# Designing a nanobody against a Dysgonomas DUF488 protein

The surface this nanobody covers on its target, a DUF488 domain-containing protein from Dysgonomas, centres on a loop flanked by helices. Leucine and tryptophan side chains lie there among lysines and acidic residues. All structures and binding effects described here come from computer prediction, not from experiments at the bench.

Target sequence: MTEIRLKRVYDEFDESDGYRILIDRLWPRGIKKESLKLDLWDKDIAPSTELRKWFHSDQSGNWNEFVVRYIAELRATNALPELVENIRGKKTITLLYGAKDPEHNQAVVLKDELKKRVDPV

Starting nanobody: QLQLQESGPGLVKPSETLSLTCTVSGGSKSISNFFWGWIRQPPGKGLEWIGHILGDIYTKYEPSLENRVTISVDTSKNQFSLKLSSVTAADTAVYYCARVTALGDFDHRGQGTLVTVSS

The two are predicted to dock like this:
Amino acid sequence: MTEIRLKRVYDEFDESDGYRILIDRLWPRGIKKESLKLDLWDKDIAPSTELRKWFHSDQSGNWNEFVVRYIAELRATNALPELVENIRGKKTITLLYGAKDPEHNQAVVLKDELKKRVDPV
Amino acid sequence: QLQLQESGPGLVKPSETLSLTCTVSGGSKSISNFFWGWIRQPPGKGLEWIGHILGDIYTKYEPSLENRVTISVDTSKNQFSLKLSSVTAADTAVYYCARVTALGDFDHRGQGTLVTVSS
């Protein structure tokens, strides 16, 4: 059973994080590329630029629709199946995200979608 | 399954440019989504890091080599490359391409290719 954790990209690195995946489309502000310890930068799994900009215009008001639209984006391409294959057999995965809100961000949505596919019912 | 294969001339004349290509196959994500590196092992010596690259946006090289080395990526061919200019006999080594992990070590490495610098 793969453990999937969420961590802000600005929080401290820990060896127990396992396989570290950046899931933002853009490189995080204020982090030098030499400083971020990272196994995979999965730009293709991130919400589209259009969806991200729309969501950030009213994050609290747009959350429920964001979830629906992001899931639709994930299912429309090969990005999600490819990520599932890349993490197959890994014990611990940490999704790194830049957003400040720990409850209403794309990593929460992606985690749920990954869990359905890594350990299908 | 991810596989890396080095290719290029095994013999290079002094003062010329050593040029190697690493072909990446079997991966589920684009080559631009990972850190890739070159390392070498001179005869009778340990492994030496040459440099690494993330997509087309970031490179870092060993300081003693940085004036002579270029690492680049061709995403359309799933390849990344090494060019080392102005070679001498000290550049004779087995050269490996590899994928770099978050810890800075290598989780996949090619078989290696011997490059001899000889007049």
């Amino acid at each position: 059973m793969t453990e999937i954790r969420l961590k802000r990209v600005y929080d401290e690195f820990d060896e127990s994080d396992g396989y570290r995946i950046l899931i933002d489309r853009l490189w995080p502000r204020g982090i030098k590329k030499e400083s971020l310890k990272l196994d995979l930068w999965d730009k293709d799994i991130a919400p589209s630029t259009e969806l991200r900009k729309w969501f950030h215009s009213d994050q609290s008001g747009n959350w429920n629709e964001f979830v629906v639209r992001y899931i639709a984006e994930l299912r429309a391409t090969n990005a999600l199946p490819e990520l599932v294959e890349n993490i197959r057999g890994k014990k611990t995965i940490t999704l790194l995200y830049g957003a400040k809100d720990p409850e209403h961000n794309q990593a929460v949505v992606l985690k749920d979608e990954l869990k359905k596919r890594v350990d299908p019912v | 399954q991810l596989q890396l294969q080095e290719s290029g001339p095994g013999l290079v004349k002094p003062s010329e440019t050593l040029s190697l290509t690493c072909t990446v196959s079997g991966g589920s994500k684009s080559i631009s989504n990972f850190f890739w590196g070159w390392i070498r092992q001179p005869p009778g010596k340990g492994l030496e890091w040459i440099g690494h690259i993330l997509g087309d946006i970031y490179t870092k090289y060993e300081p003693s080599l940085e004036n002579r080395v270029t690492i680049s990526v061709d995403t359309s061919k799933n390849q990344f490359s090494l060019k080392l200019s102005s070679v001498t006999a000290a550049d004779t080594a087995v050269y490996y391409c590899a994928r770099v992990t978050a810890l800075g070590d290598f989780d996949h490495r090619g078989q290696g290719t011997l490059v001899t610098v000889s007049s």

Residues are numbered sequentially along each chain, not by an antibody scheme. The nanobody's binding loops are CDR1, CDR2 and CDR3. Each variant is made from the baseline, the best design so far, and compared with it.

1. Q: What does K29V/N33R/I57Q do to the starting design? A: It makes a much poorer predicted binder, with no reliable placement on the target. In the baseline, CDR1's Lys29 forms a salt bridge with target Asp42, and its Asn33 hydrogen-bonds to the backbone of target Trp41. CDR2's Ile57 rests against target Lys33 and Trp41. Disturbing any of these could explain the loss.

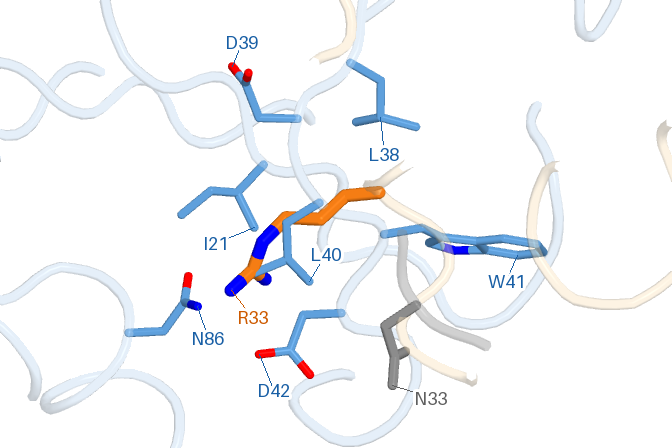
N33R is laid onto the baseline pose near target Leu40, Trp41 and Asp42, with the old side chain gray, the new one orange and target residues blue. In every panel, a dashed line is a polar contact in that particular model; a bond that most other predictions lack is treated as absent in the text.

2. Q: How does K29R/F34H/I57Y fare? A: It is a far poorer predicted binder. Binder Arg29 keeps the salt bridge to target Asp42. His34 in CDR1 stays against target Leu40 and adds a hydrogen bond to the Asp39 backbone, while binder Tyr57 adds one to target Lys43. These reasonable-looking contacts do not explain the drop.

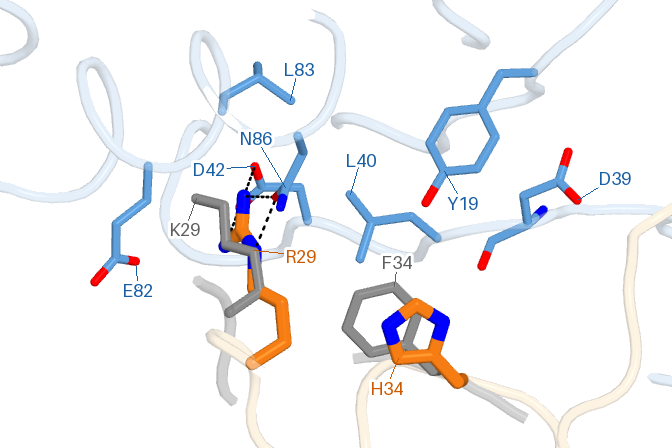
K29R and F34H are shown with target Asp39, Leu40, Asp42 and Asn86.

3. Q: What follows from D105R alone, in CDR3? A: The result is a poorer predicted binder. Neither side chain touches the target consistently, so direct contacts leave the cost of this charge reversal unexplained.

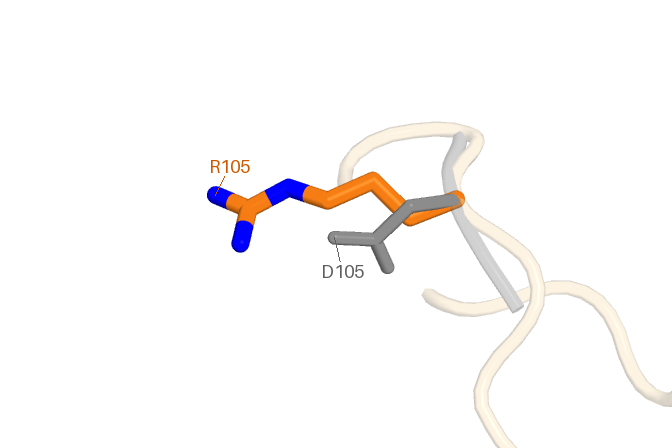
D105R is shown with no target residue close enough to draw.

4. Q: What about N33V/I57W/A102Y, a mutation in each loop? A: This is a much poorer predicted binder, and its position is uncertain. Valine cannot make the side-chain hydrogen bond of binder Asn33. CDR3's small Ala102 sits against target Lys37 and Leu38 with its backbone bonded to Asp39, and tyrosine may be too large there.

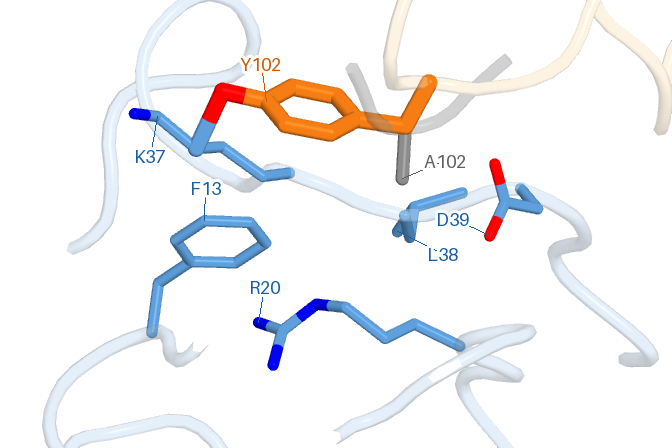
A102Y is shown with target Lys37, Leu38 and Asp39.

5. Q: How does CDR3 respond to T101Y/A102F/L103G? A: The variant is a far poorer predicted binder, with no dependable pose. Binder Thr101 only grazes the target, but Leu103 leans on target Phe13, a hydrophobic contact that glycine cannot supply. The new rings may also crowd the target loop.

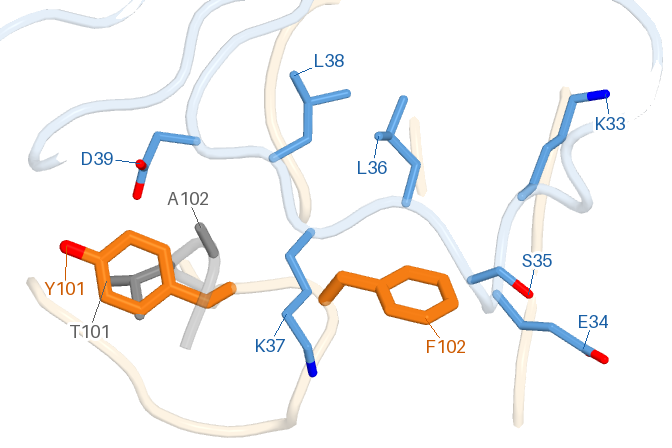
A102F and T101Y are laid onto the baseline pose beside target Lys37, Leu38 and Asp39.

6. Q: Where does K29F/I57L/T101D lead? A: To a much poorer predicted binder that cannot be placed with confidence. Binder Phe29 cannot form the salt bridge to target Asp42, and binder Asp101 would bring a like charge near target Asp39. Either might contribute, as might the reshaped side chain at binder position 57.

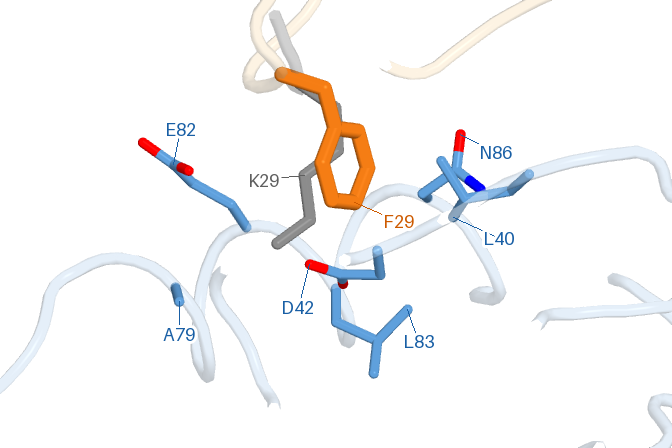
K29F is shown with target Leu40, Asp42, Glu82 and Leu83.

7. Q: What is the effect of S32V/R99K/A102L? A: It gives a far poorer predicted binder with an unresolved interface. In the baseline, binder Ser32 and Arg99 only brush target Lys43 and Asn86, respectively. Suspicion therefore falls on enlarging the closely fitted binder Ala102, though that mutation is not isolated.

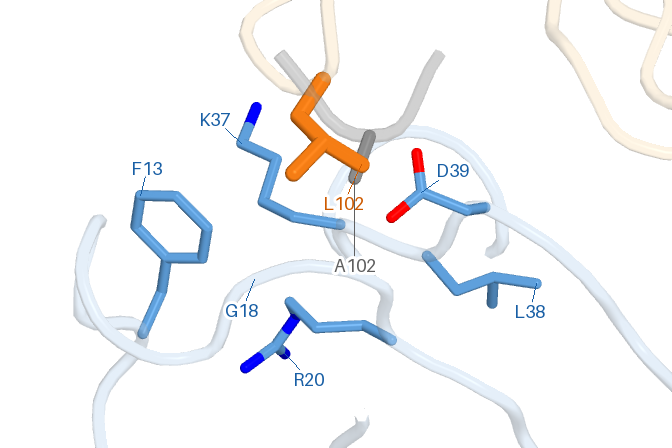
A102L is shown with target Arg20, Lys37, Leu38 and Asp39.

8. Q: How does K29Y/Y58G/T59S compare? A: It is a better predicted binder and becomes the baseline. Binder Tyr29 gives up the salt bridge, lies against target Leu40 and Asn86, and hydrogen-bonds to the backbone of Glu82 and Leu83. A ring with a polar tip seems to suit this junction of loop and helix. In CDR2, Gly58 sheds tyrosine's packing against target Lys33 and Glu34, while Ser59, like the threonine it replaces, makes no lasting contact. The gain belongs to the mutations as a group.

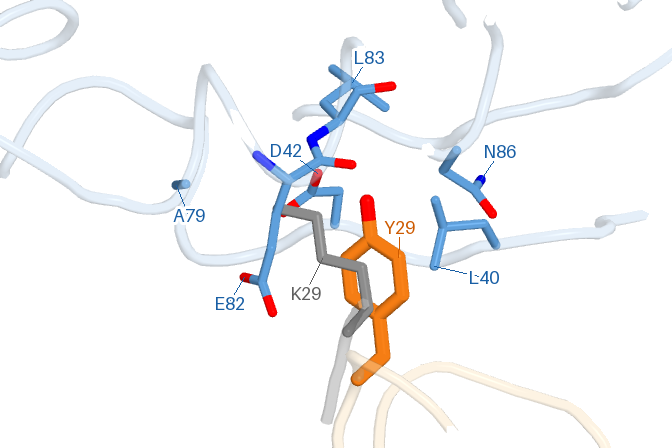
K29Y is shown with target Leu40, Glu82, Leu83 and Asn86.

9. Q: What happens with S32Q/N33M/L54K? A: A much poorer predicted binder results, lacking a trustworthy pose. In the baseline, binder Ser32 now hydrogen-bonds to target Lys43, binder Asn33 holds the target Trp41 backbone, and CDR2's Leu54 touches target Trp27. Methionine lacks asparagine's polar amide, and lysine puts a charge at a hydrophobic contact, so several causes are plausible.

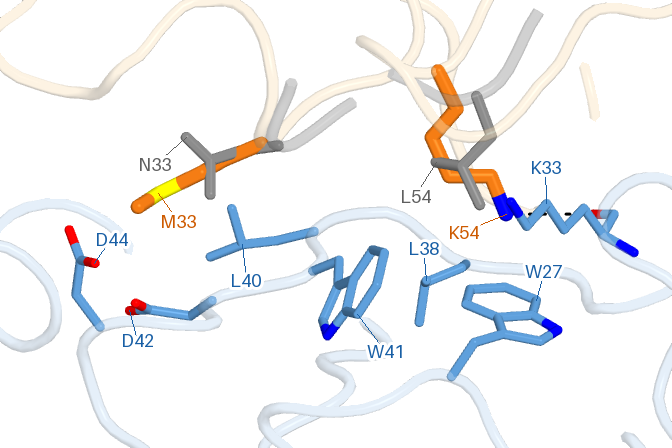
N33M and L54K are shown with target Trp27, Lys33 and Trp41.

10. Q: What does V100I/T101Y/A102Y do in CDR3? A: It yields a far poorer predicted binder whose placement is unclear. Binder Val100 and Thr101 only skim the target, whereas Ala102 nestles against target Arg20, Lys37 and Leu38. Added bulk is again a possible cause.

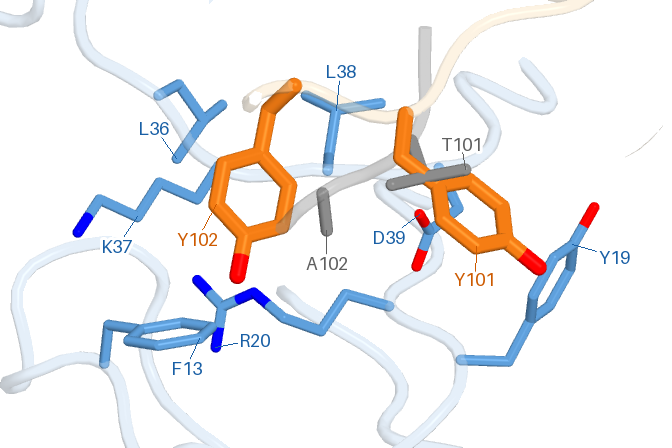
A102Y and T101Y are shown with target Arg20, Lys37, Leu38 and Asp39.

11. Q: What comes of K60N alone, in CDR2? A: It is a better predicted binder and is carried forward. Both lysine and asparagine lie against target Glu34, so the contacts offer no clear reason. Removing a positive charge near target Lys33 may help.

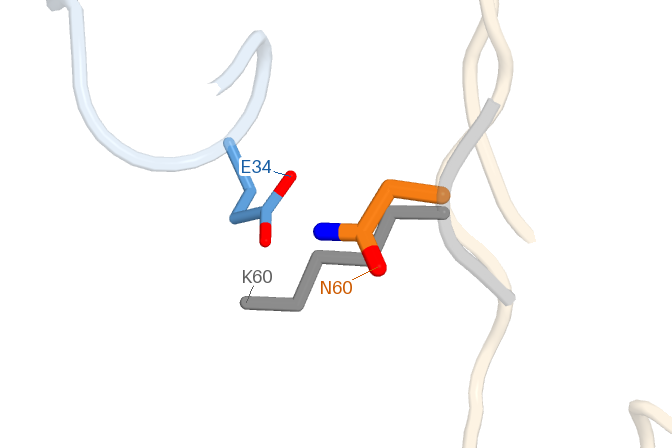
K60N is shown with target Glu34.

12. Q: How does S32T/F35E/D105R turn out? A: This variant is a better predicted binder, and all three mutations enter the baseline. Binder Thr32 keeps the hydrogen bond to target Lys43. In CDR1, Glu35 trades phenylalanine's contact with target Leu38 for a salt bridge to target Lys33. That lysine also gains hydrogen bonds from binder His52 and Asn60 and packing from Leu54, and surrounding it this way plausibly drives the gain. Binder Arg105 makes no stable contact and is unfavorable alone in variant 3, so it may be a passenger.

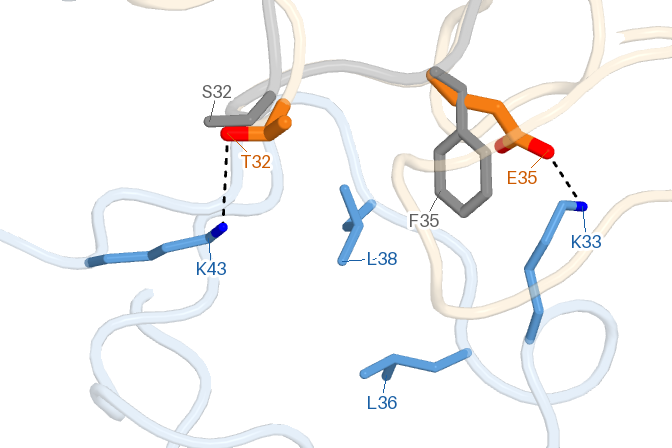
F35E and S32T are shown with target Lys33, Leu38 and Lys43.

13. Q: What does Y29F/G58R/S59F bring? A: A much poorer predicted binder, with no settled pose. Phenylalanine lacks the hydroxyl that lets binder Tyr29 bond to the backbone of target Glu82 and Leu83. The CDR2 mutations also add bulk and positive charge near target Lys33, so the hydroxyl's share is unknown.

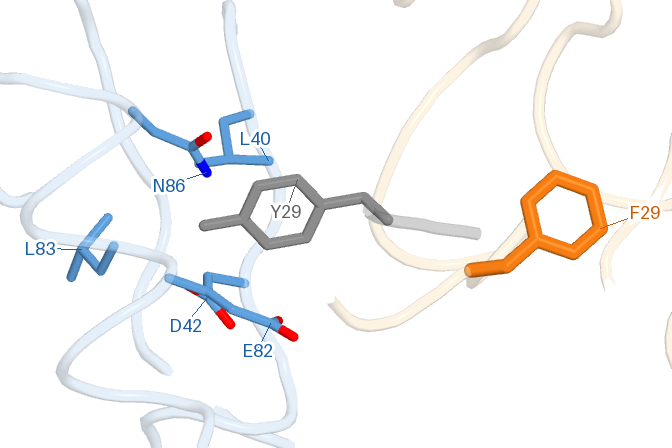
Y29F is shown with target Leu40, Glu82, Leu83 and Asn86.

14. Q: How does A102R perform by itself? A: It is a poorer predicted binder. Arginine keeps alanine's contacts and adds a salt bridge to target Asp39 and a hydrogen bond to the target Gly18 backbone. The contacts do not account for the decline, although confining a long, flexible, charged side chain may cost more than these bonds return.

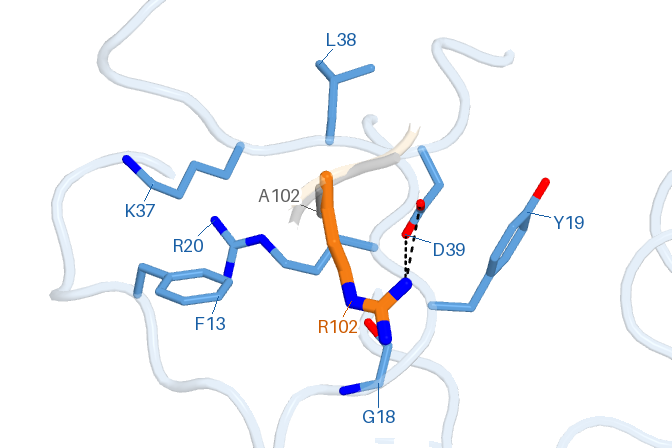
A102R is shown with target Gly18, Arg20 and Asp39.

15. Q: And A102S at the same position? A: It is about as good a predicted binder as the baseline, which keeps alanine. Serine preserves the contacts with target Arg20, Lys37 and Leu38 and adds a hydrogen bond to Asp39. Small size appears to matter more here than extra bonding.

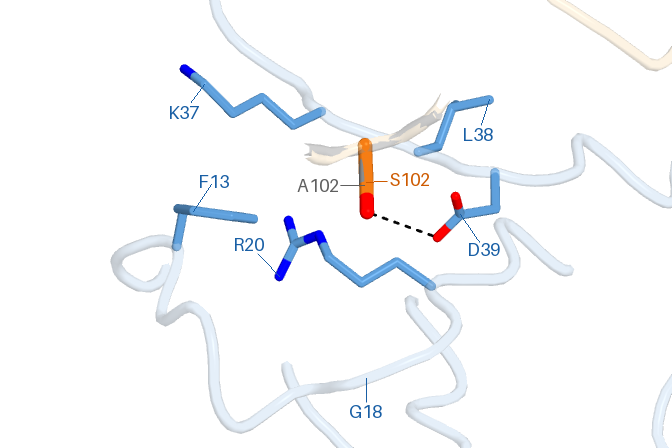
A102S is shown with target Arg20, Lys37, Leu38 and Asp39.

16. Q: How does CDR2 respond to I57M/S59R/N60D? A: The variant is a far poorer predicted binder. Binder Met57 loses isoleucine's contact with target Trp27, and binder Arg59 and Asp60 merely graze target Glu34. Target Lys33 loses its salt bridge to binder Glu35, its hydrogen bonds to His52 and Asn60, and its packing with Leu54. The loss of that network is a likely cause.

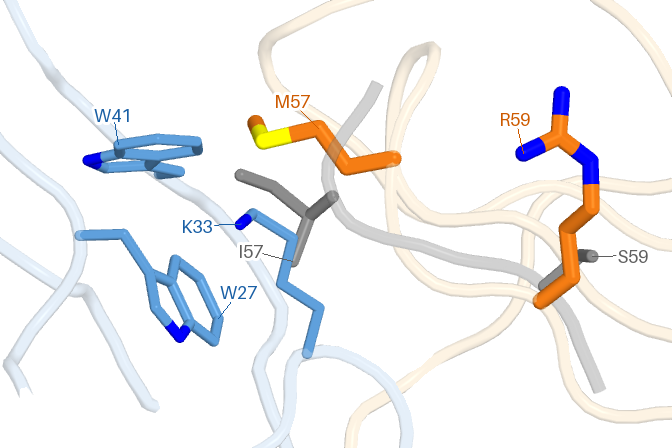
I57M and S59R are shown with target Trp27, Lys33 and Trp41.

The best design is variant 12, which carries K29Y/S32T/F35E/Y58G/T59S/K60N/D105R relative to the start. It is a far better predicted binder than the starting nanobody, and its interface is modelled with confidence.

Final nanobody: QLQLQESGPGLVKPSETLSLTCTVSGGSYSITNFEWGWIRQPPGKGLEWIGHILGDIGSNYEPSLENRVTISVDTSKNQFSLKLSSVTAADTAVYYCARVTALGRFDHRGQGTLVTVSS

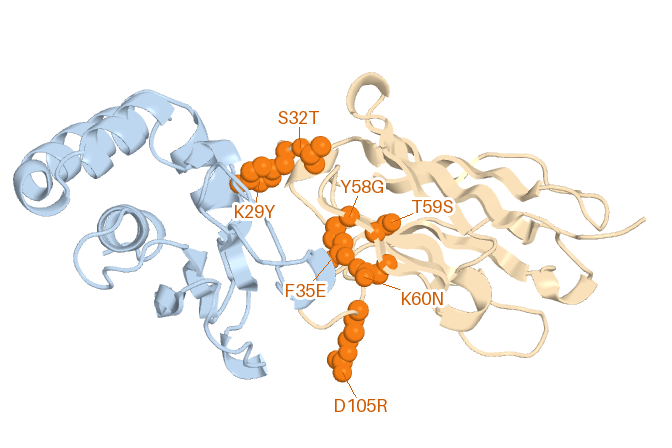
The final complex is shown with the target pale blue, the binder pale orange and the side chains that differ from the start as orange spheres.

Against this target, the predictions favor a CDR1 that pairs hydrogen bonds with aromatic packing. Binder Asn33 bonds to the target Trp41 backbone, binder Tyr29 and Phe34 cover target Leu40, and the tyrosine also reaches the backbone of target Glu82 and Leu83. A small hydroxyl side chain at binder position 32 meets target Lys43.

They also favor enclosing target Lys33 with an acid at binder position 35 and polar partners at 52 and 60. Hydrophobic binder Leu54 and Ile57 lie against that lysine and target Trp27. In CDR3, alanine or serine suits position 102, while Leu103 covers target Phe13.

The changes to avoid are those seen in poorer predicted binders: large side chains at binder position 102, replacement of Asn33 or Ile57, phenylalanine at 29, and disruption of the network around target Lys33. Most of these warnings rest on combined mutations, so they are less certain for any single position.